# Mutating a minibinder against a FeoA-like protein

The target was a bacterial ferrous iron transporter FeoA-like domain-containing protein.

Target sequence: MAERVISAKDLRRGMRARIESVGDEEALHTRLLELGLIPGTEFKVTKIAPLGDPMELELRGYRLCVRQSEVECLRLVELD

Starting minibinder: HRRREPRPYVFLIFAETRAEARRYVERLRAFLREELDDEGLAEVRRRAERLIDGGEYTFALSFVVVRQ

This is the structural model for those sequences.
Amino acid sequence: MAERVISAKDLRRGMRARIESVGDEEALHTRLLELGLIPGTEFKVTKIAPLGDPMELELRGYRLCVRQSEVECLRLVELD
Amino acid sequence: HRRREPRPYVFLIFAETRAEARRYVERLRAFLREELDDEGLAEVRRRAERLIDGGEYTFALSFVVVRQ
């Protein structure tokens, strides 16, 4: 199955994505897992600050505010 | 009672210094101004600064907001 792989820098308001894998930063990796940002999790970008950072993601019934740099290690697949 | 739809918010602080962490908290509060009331914004600062003053610069905070 061909999938469109994207990264945090490609995220735009209204976009939906699924997490394919979590990258190489071990300390940040543990924190992201605790927040439910794990392979298979789907989310929607609900808000992005005018300068592009921070952004608000909706997942698992809550909203998460992160900086782009904090989730740049995520490999994402864009969802329709 | 007018609160019917609590909405959980979580934000992540991942900083190397106290100054960086405090600056990001204020940016985050500005970002959330349209989502939280004044009490919520104050609570975000209070909880985050407690952890930062205690030497923690990598943490997640969760809180519940009821929007009318």

All structures and binding effects described here came from computation, not measurement.

## p.Val10Trp and p.Phe11Trp

In the binder's first strand, Val10 lay against target Tyr62 and Leu64 and made backbone hydrogen bonds with Arg63 and Cys65. Its neighbor Phe11 touched target Cys65.

With tryptophan at both positions, the design ranked lower than the start and could not be reliably placed on the target. The large rings may have crowded the paired strands.

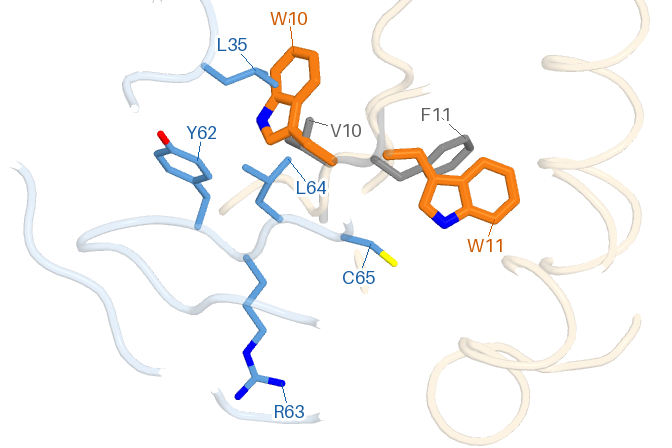
Binder p.Val10Trp and p.Phe11Trp (old side chains gray, new ones orange), with target Leu35, Tyr62, Arg63, Leu64 and Cys65 in blue. Throughout, dashed lines are the polar contacts of just the one model drawn; the description keeps to bonds found in a majority of the models.

## p.Arg7Lys, p.Phe14Ala, p.Tyr24Ala and p.Phe31Asp

Binder Arg7 touched target Arg63, while Phe14 met target Ala27, Leu28, Arg67 and Glu70. In the binder's first helix, Tyr24 rested on target Pro54 and Arg67, and Phe31 nestled among target Lys47 to Ala49, Pro54 to Glu56, and Cys65.

The calculation strongly disfavored this design, leaving its binding mode uncertain. Stripping out aromatic rings probably cost considerable packing.

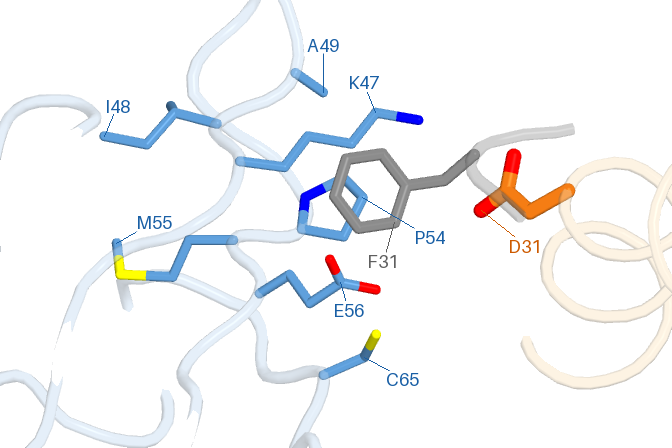
Binder p.Phe31Asp with target Lys47, Ile48, Pro54, Met55 and Cys65.

## p.Glu35Tyr and p.Ala60Trp

Glu35, in the binder's first helix, sat near the similarly charged target Glu56. Ala60, in the second strand, grazed target Leu35.

The pair underperformed the start in silico. No dependable complex emerged to show which mutation was responsible.

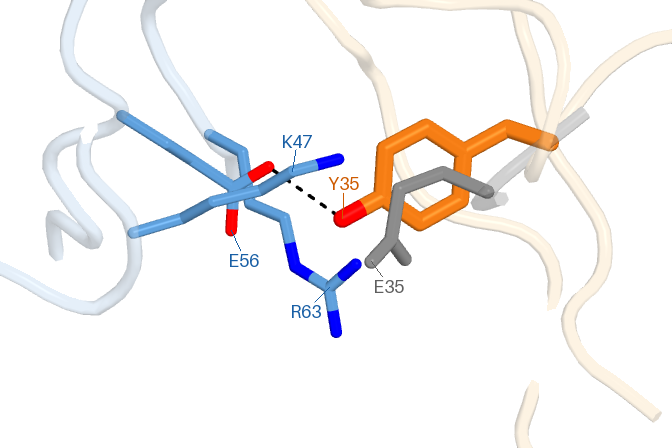
Binder p.Glu35Tyr with target Lys47, Glu56 and Arg63.

## p.Phe11Lys and p.Tyr24Phe

Binder Phe11, against target Cys65, became a charged residue, while Tyr24, against target Pro54 and Arg67, lost its hydroxyl.

This design ranked far below the start, and its placement was unresolved. Either lysine beside a nonpolar contact or the missing hydroxyl could have been costly.

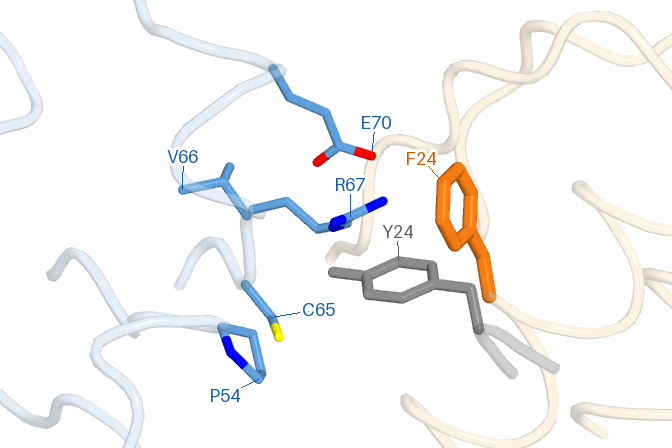
Binder p.Tyr24Phe with target Pro54, Arg67 and Glu70.

## p.Pro8Ile

Pro8, early in the binder's first strand, leaned on target Tyr62 and shared a backbone hydrogen bond with Arg63.

Isoleucine outperformed proline in silico, giving a new best design so far. It kept these interactions, although binder Phe11 loosened from target Cys65. Being beta-branched, isoleucine probably suited the strand better while still offering the tyrosine a nonpolar surface.

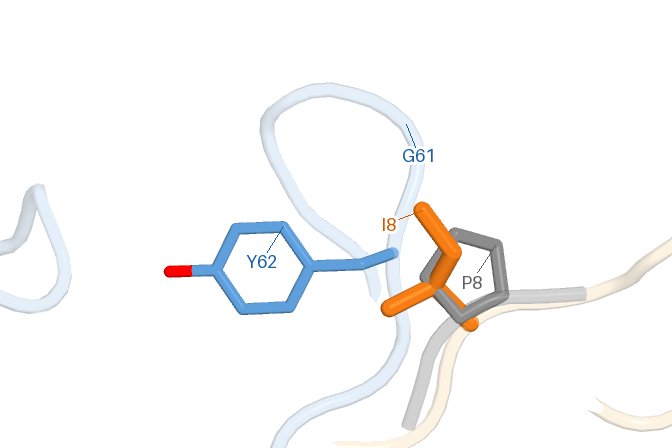
Binder p.Pro8Ile with target Gly61 and Tyr62.

## p.Phe11Asp and p.Phe31Ile

Binder Phe11 now only brushed target Cys65, whereas Phe31 still filled the patch around target Ile48, Pro54 and Met55.

Together these mutations were computed to be highly unfavorable, with no trustworthy arrangement of the complex. Isoleucine may have covered the patch less well than a flat ring, and aspartate is generally a poor strand former.

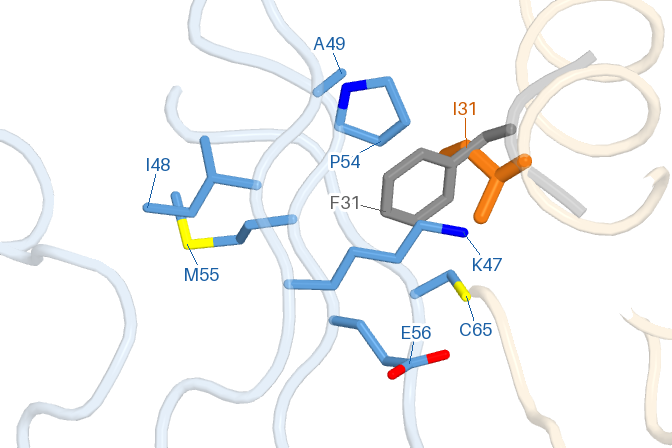
Binder p.Phe31Ile, overlaid on the earlier design's pose, with target Ile48, Pro54, Met55 and Cys65.

## p.Arg7Thr, p.Phe14Asp, p.Tyr24Glu and p.Thr58Asn

Binder Arg7 contacted target Arg63, Phe14 lay by target Leu28 and Glu70, and Tyr24 met target Arg67. In a binder loop, Thr58 hydrogen-bonded through its backbone to target Arg31.

The design greatly underperformed the best design so far in silico. Its contacts could not be assigned, but trading rings for carboxylates plausibly removed useful nonpolar surface.

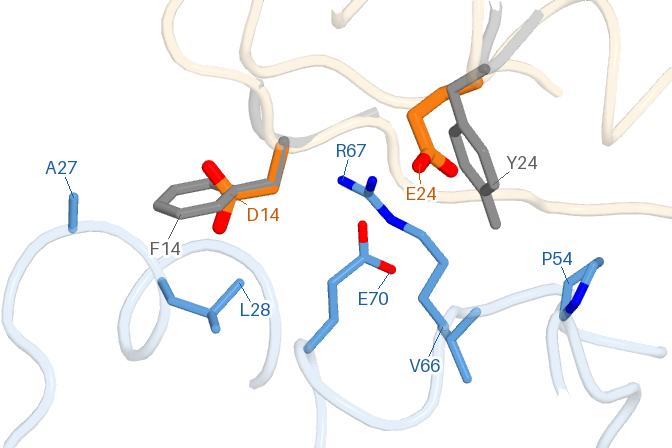
Binder p.Phe14Asp and p.Tyr24Glu, overlaid on the earlier design's pose, with target Leu28, Pro54, Arg67 and Glu70.

## p.Ala30Glu and p.Gly40Ala

Neither Ala30, in the binder's first helix, nor Gly40, in its second, had lasting contact with the target.

The calculation favored the pair, and both were carried forward. The new residues also stayed off the interface, while binder Phe11 regained target Cys65. Contacts explained little here, though replacing glycine with alanine may have steadied the helix.

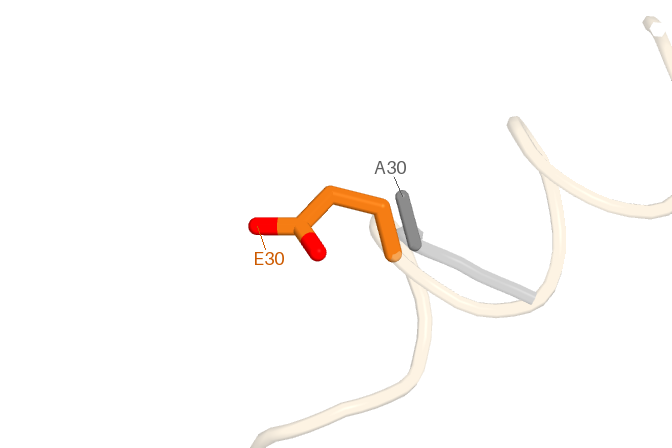
Binder p.Ala30Glu, with no target residue near enough to draw.

## p.Glu35Asp and p.Ser62Thr

Binder Glu35 now formed salt bridges with target Lys47 and Arg63. Ser62, in the second binder strand, had no regular partner.

The ranking was essentially unchanged, so neither mutation was kept. The shorter aspartate held target Lys47, lost Arg63 and remained near Glu56, while the threonine made no consistent contact.

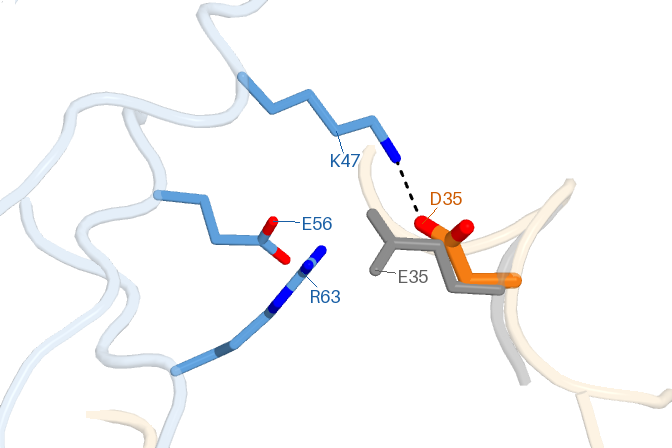
Binder p.Glu35Asp with target Lys47, Glu56 and Arg63.

## p.Ile8Pro, p.Val10Ile, p.Tyr24Glu and p.Thr58Asp

Binder Ile8 and Val10 paired with the target strand and touched its Tyr62. Binder Tyr24 met target Pro54 and Arg67, and Thr58 met target Arg31.

These mutations were expected to hurt badly, and no convincing complex was predicted. Restoring proline undid an earlier gain, and losing the tyrosine ring may have added to the cost.

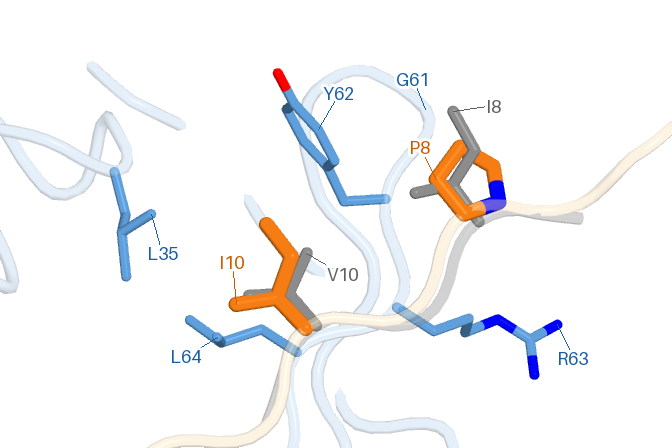
Binder p.Val10Ile and p.Ile8Pro with target Leu35, Tyr62, Arg63 and Leu64.

## p.Leu12Phe, p.Glu20Ser, p.Tyr24His and p.Phe31Tyr

Leu12, in the binder's first strand, touched target Leu35, Val66 and Glu70. Binder Glu20 formed a salt bridge with target Arg67, which Tyr24 also contacted, and Phe31 occupied its broad patch.

The combination ranked far lower, without a reliable binding geometry. A lost salt bridge or a buried hydroxyl at binder position 31 might have contributed, but neither was tested alone.

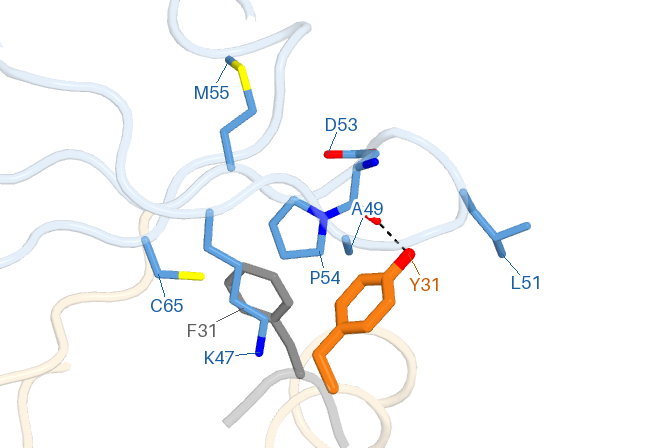
Binder p.Phe31Tyr with target Lys47, Ala49, Pro54, Met55 and Cys65.

## p.Phe14Asp

The ring of binder Phe14 lay against target Ala27, Leu28 and Glu70, and its backbone hydrogen-bonded to Arg67.

Aspartate was computed to be unfavorable. It kept the backbone bond and gained a salt bridge with target Arg31, but brought negative charge near Glu70. The new bridge apparently could not repay that repulsion and the lost ring packing.

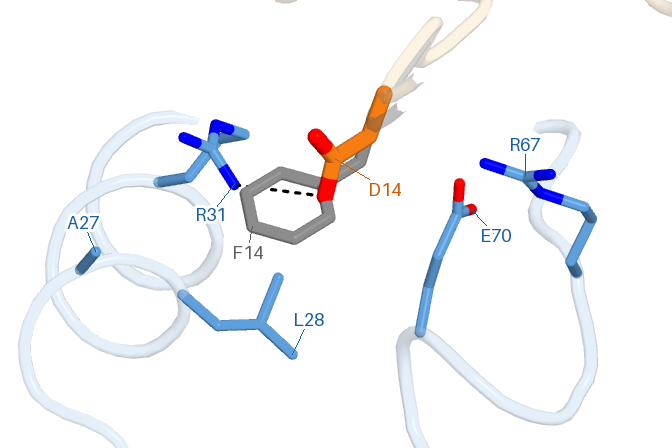
Binder p.Phe14Asp with target Ala27, Leu28, Arg31, Arg67 and Glu70.

## p.Glu34Asp, p.Tyr57Gly, p.Ser62Thr and p.Arg67Asn

None of these binder residues consistently touched the target. Glu34 sat in the first helix, Tyr57 in a loop, and Ser62 and Arg67 in the second strand.

This design ranked higher and became the best design so far. Of the new residues, only Thr62 reached the target, at Leu35. Binder Ala60 gained a backbone hydrogen bond to target Arg31, while Leu12 lost its links to target Cys65 and Val66. Since the same threonine had earlier made no contact, the accompanying mutations may have helped the second strand settle closer.

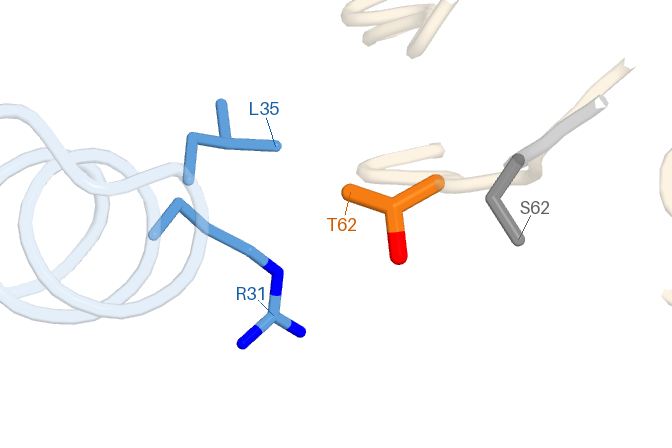
Binder p.Ser62Thr, with the old binder overlaid on the new pose, beside target Arg31 and Leu35.

## p.Tyr24Pro

Tyr24 rested against target Arg67 from within the binder's first helix.

Proline was strongly disfavored by the calculation. It still touched that arginine, and some first-strand contacts returned, but binder Phe31 lost target Cys65. Lacking a backbone amide hydrogen, proline probably disturbed the helix, besides removing the aromatic ring.

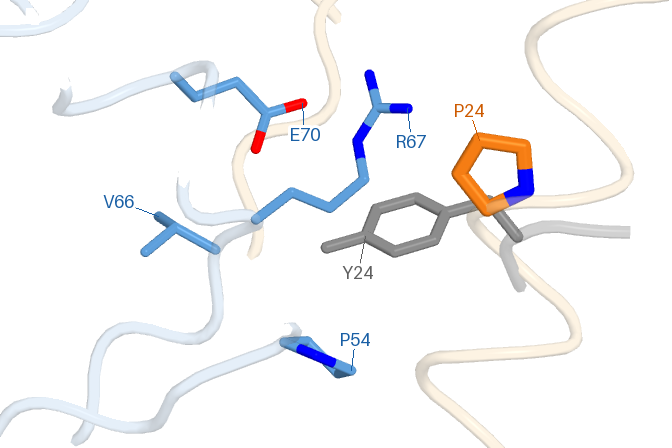
Binder p.Tyr24Pro with target Pro54, Val66, Arg67 and Glu70.

## p.Tyr9Leu

Tyr9, in the binder's first strand, lay along target Arg63.

Leucine underperformed by a wide margin in silico. It retained that contact, and although binder Ala60 lost its hydrogen bond to target Arg31, other bonds appeared. The contacts did not readily explain so large a drop; perhaps a flat ring suited the arginine better.

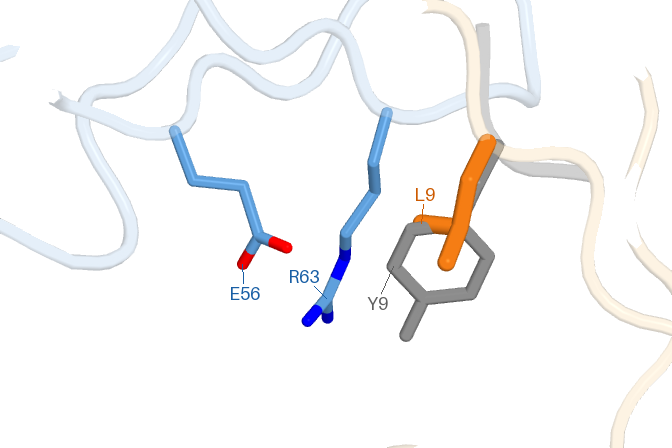
Binder p.Tyr9Leu with target Glu56 and Arg63.

## p.Leu12Phe, p.Arg27Phe, p.Leu28Phe and p.Leu32Ile

Binder Leu12 touched target Leu35. From the binder's first helix, Arg27 hydrogen-bonded to the backbone of target Asp53, while Leu28 and Leu32 contacted target Cys65.

The set was expected to hurt. Binder Phe12 and Phe28 spread over more target surface, but Phe27 traded the hydrogen bond for packing against target Asp53 and Pro54. Binder Ile32 only skimmed target Cys65, and Phe31 lost it. The added bulk may have displaced a helix that already fitted well.

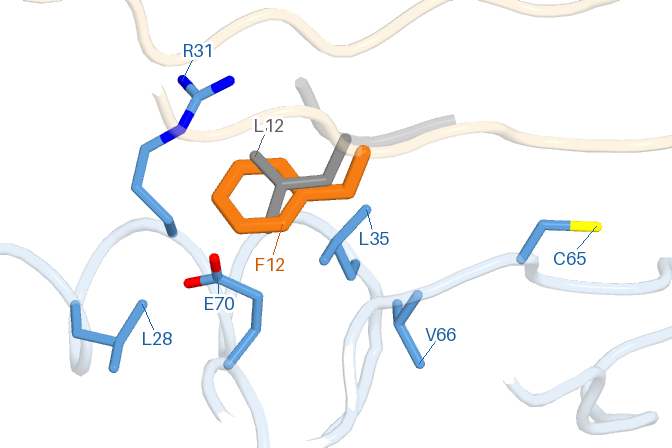
Binder p.Leu12Phe with target Leu28, Arg31, Leu35, Cys65 and Glu70.

## p.Arg27Ala and p.Glu35Met

Binder Arg27 reached the backbone of target Asp53, and Glu35 bridged to target Lys47 and Arg63, although each also sat near a like charge.

Replacing both sent the design far lower in the ranking. Alanine lost touch with the target, and methionine merely leaned on its Lys47. The polar bonds were probably worth more than relief from repulsion.

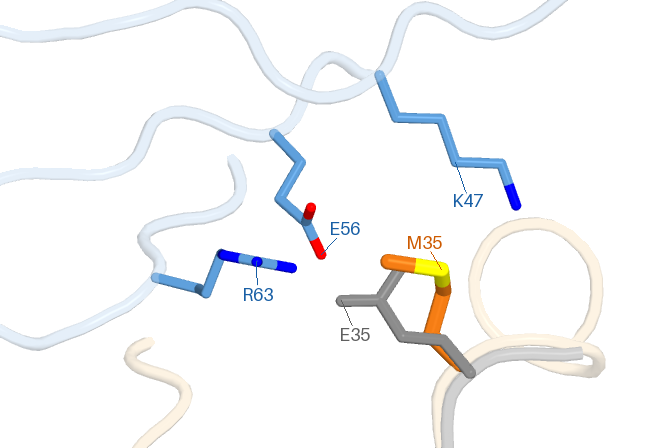
Binder p.Glu35Met with target Lys47, Glu56 and Arg63.

## p.Tyr9Trp and p.Ala60Trp

Binder Tyr9 contacted target Arg63, while Ala60 touched target Arg31 and hydrogen-bonded to it through the backbone.

The calculation disfavored this pair. Binder Trp9 kept its arginine contact and added a hydrogen bond to target Glu56. Binder Trp60 lost the backbone bond and reached target Leu28, which binder Phe14 no longer touched. Both designs containing Trp60 ranked lower, suggesting crowding, though it was never tested alone.

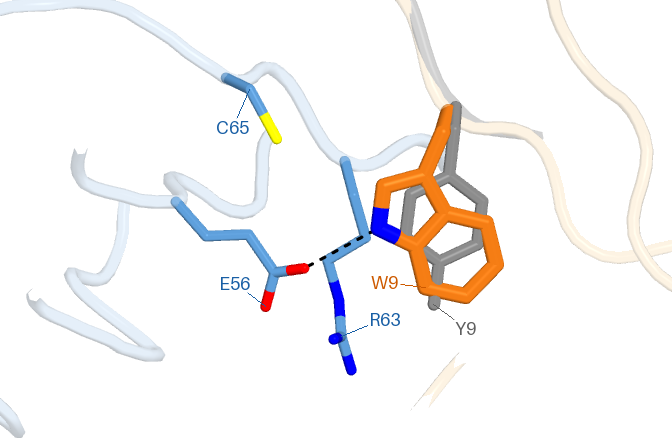
Binder p.Tyr9Trp with target Glu56, Arg63 and Cys65.

## The final design

The best design overall combined p.Pro8Ile, p.Ala30Glu, p.Glu34Asp, p.Gly40Ala, p.Tyr57Gly, p.Ser62Thr and p.Arg67Asn. It ranked far higher than the start, with a confidently predicted interface.

Final sequence: HRRREPRIYVFLIFAETRAEARRYVERLREFLRDELDDEALAEVRRRAERLIDGGEGTFALTFVVVNQ

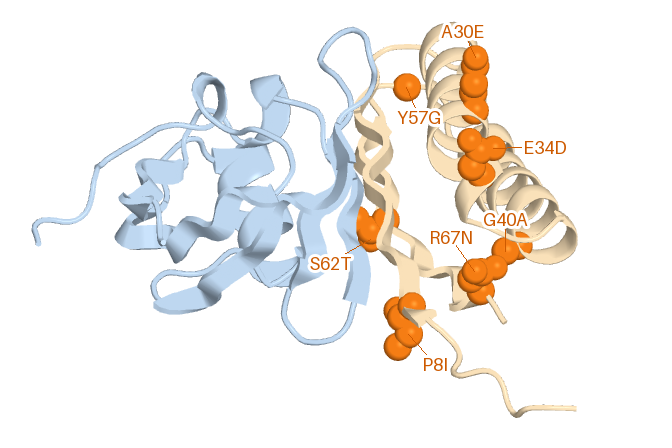
The final complex, with the target pale blue, the binder pale orange and side chains that differ from the start as orange spheres.

## What this target wants from a binder

The predictions favored a binder strand paired with the backbone of target Arg63 and Cys65. Along it, they preferred isoleucine to proline at position 8, tyrosine to leucine at 9 and phenylalanine to aspartate at 14, with Val10 and Leu12 supplying compact nonpolar contacts.

On the binder's first helix, favored designs kept Tyr24 against target Arg67, Phe31 in the patch around target Pro54, and Leu28 and Leu32 over target Cys65. They also kept Arg27 bonded to target Asp53 and an acidic residue at 35 facing target Lys47. Much of this evidence came from combined mutations. On the second binder strand, small Ala60 and Thr62 fitted against target Arg31 and Leu35.

The calculations argued against proline within the first helix, acidic replacements for interface rings, and combinations that added bulky aromatics. They favored keeping the central contacts and making modest changes around them.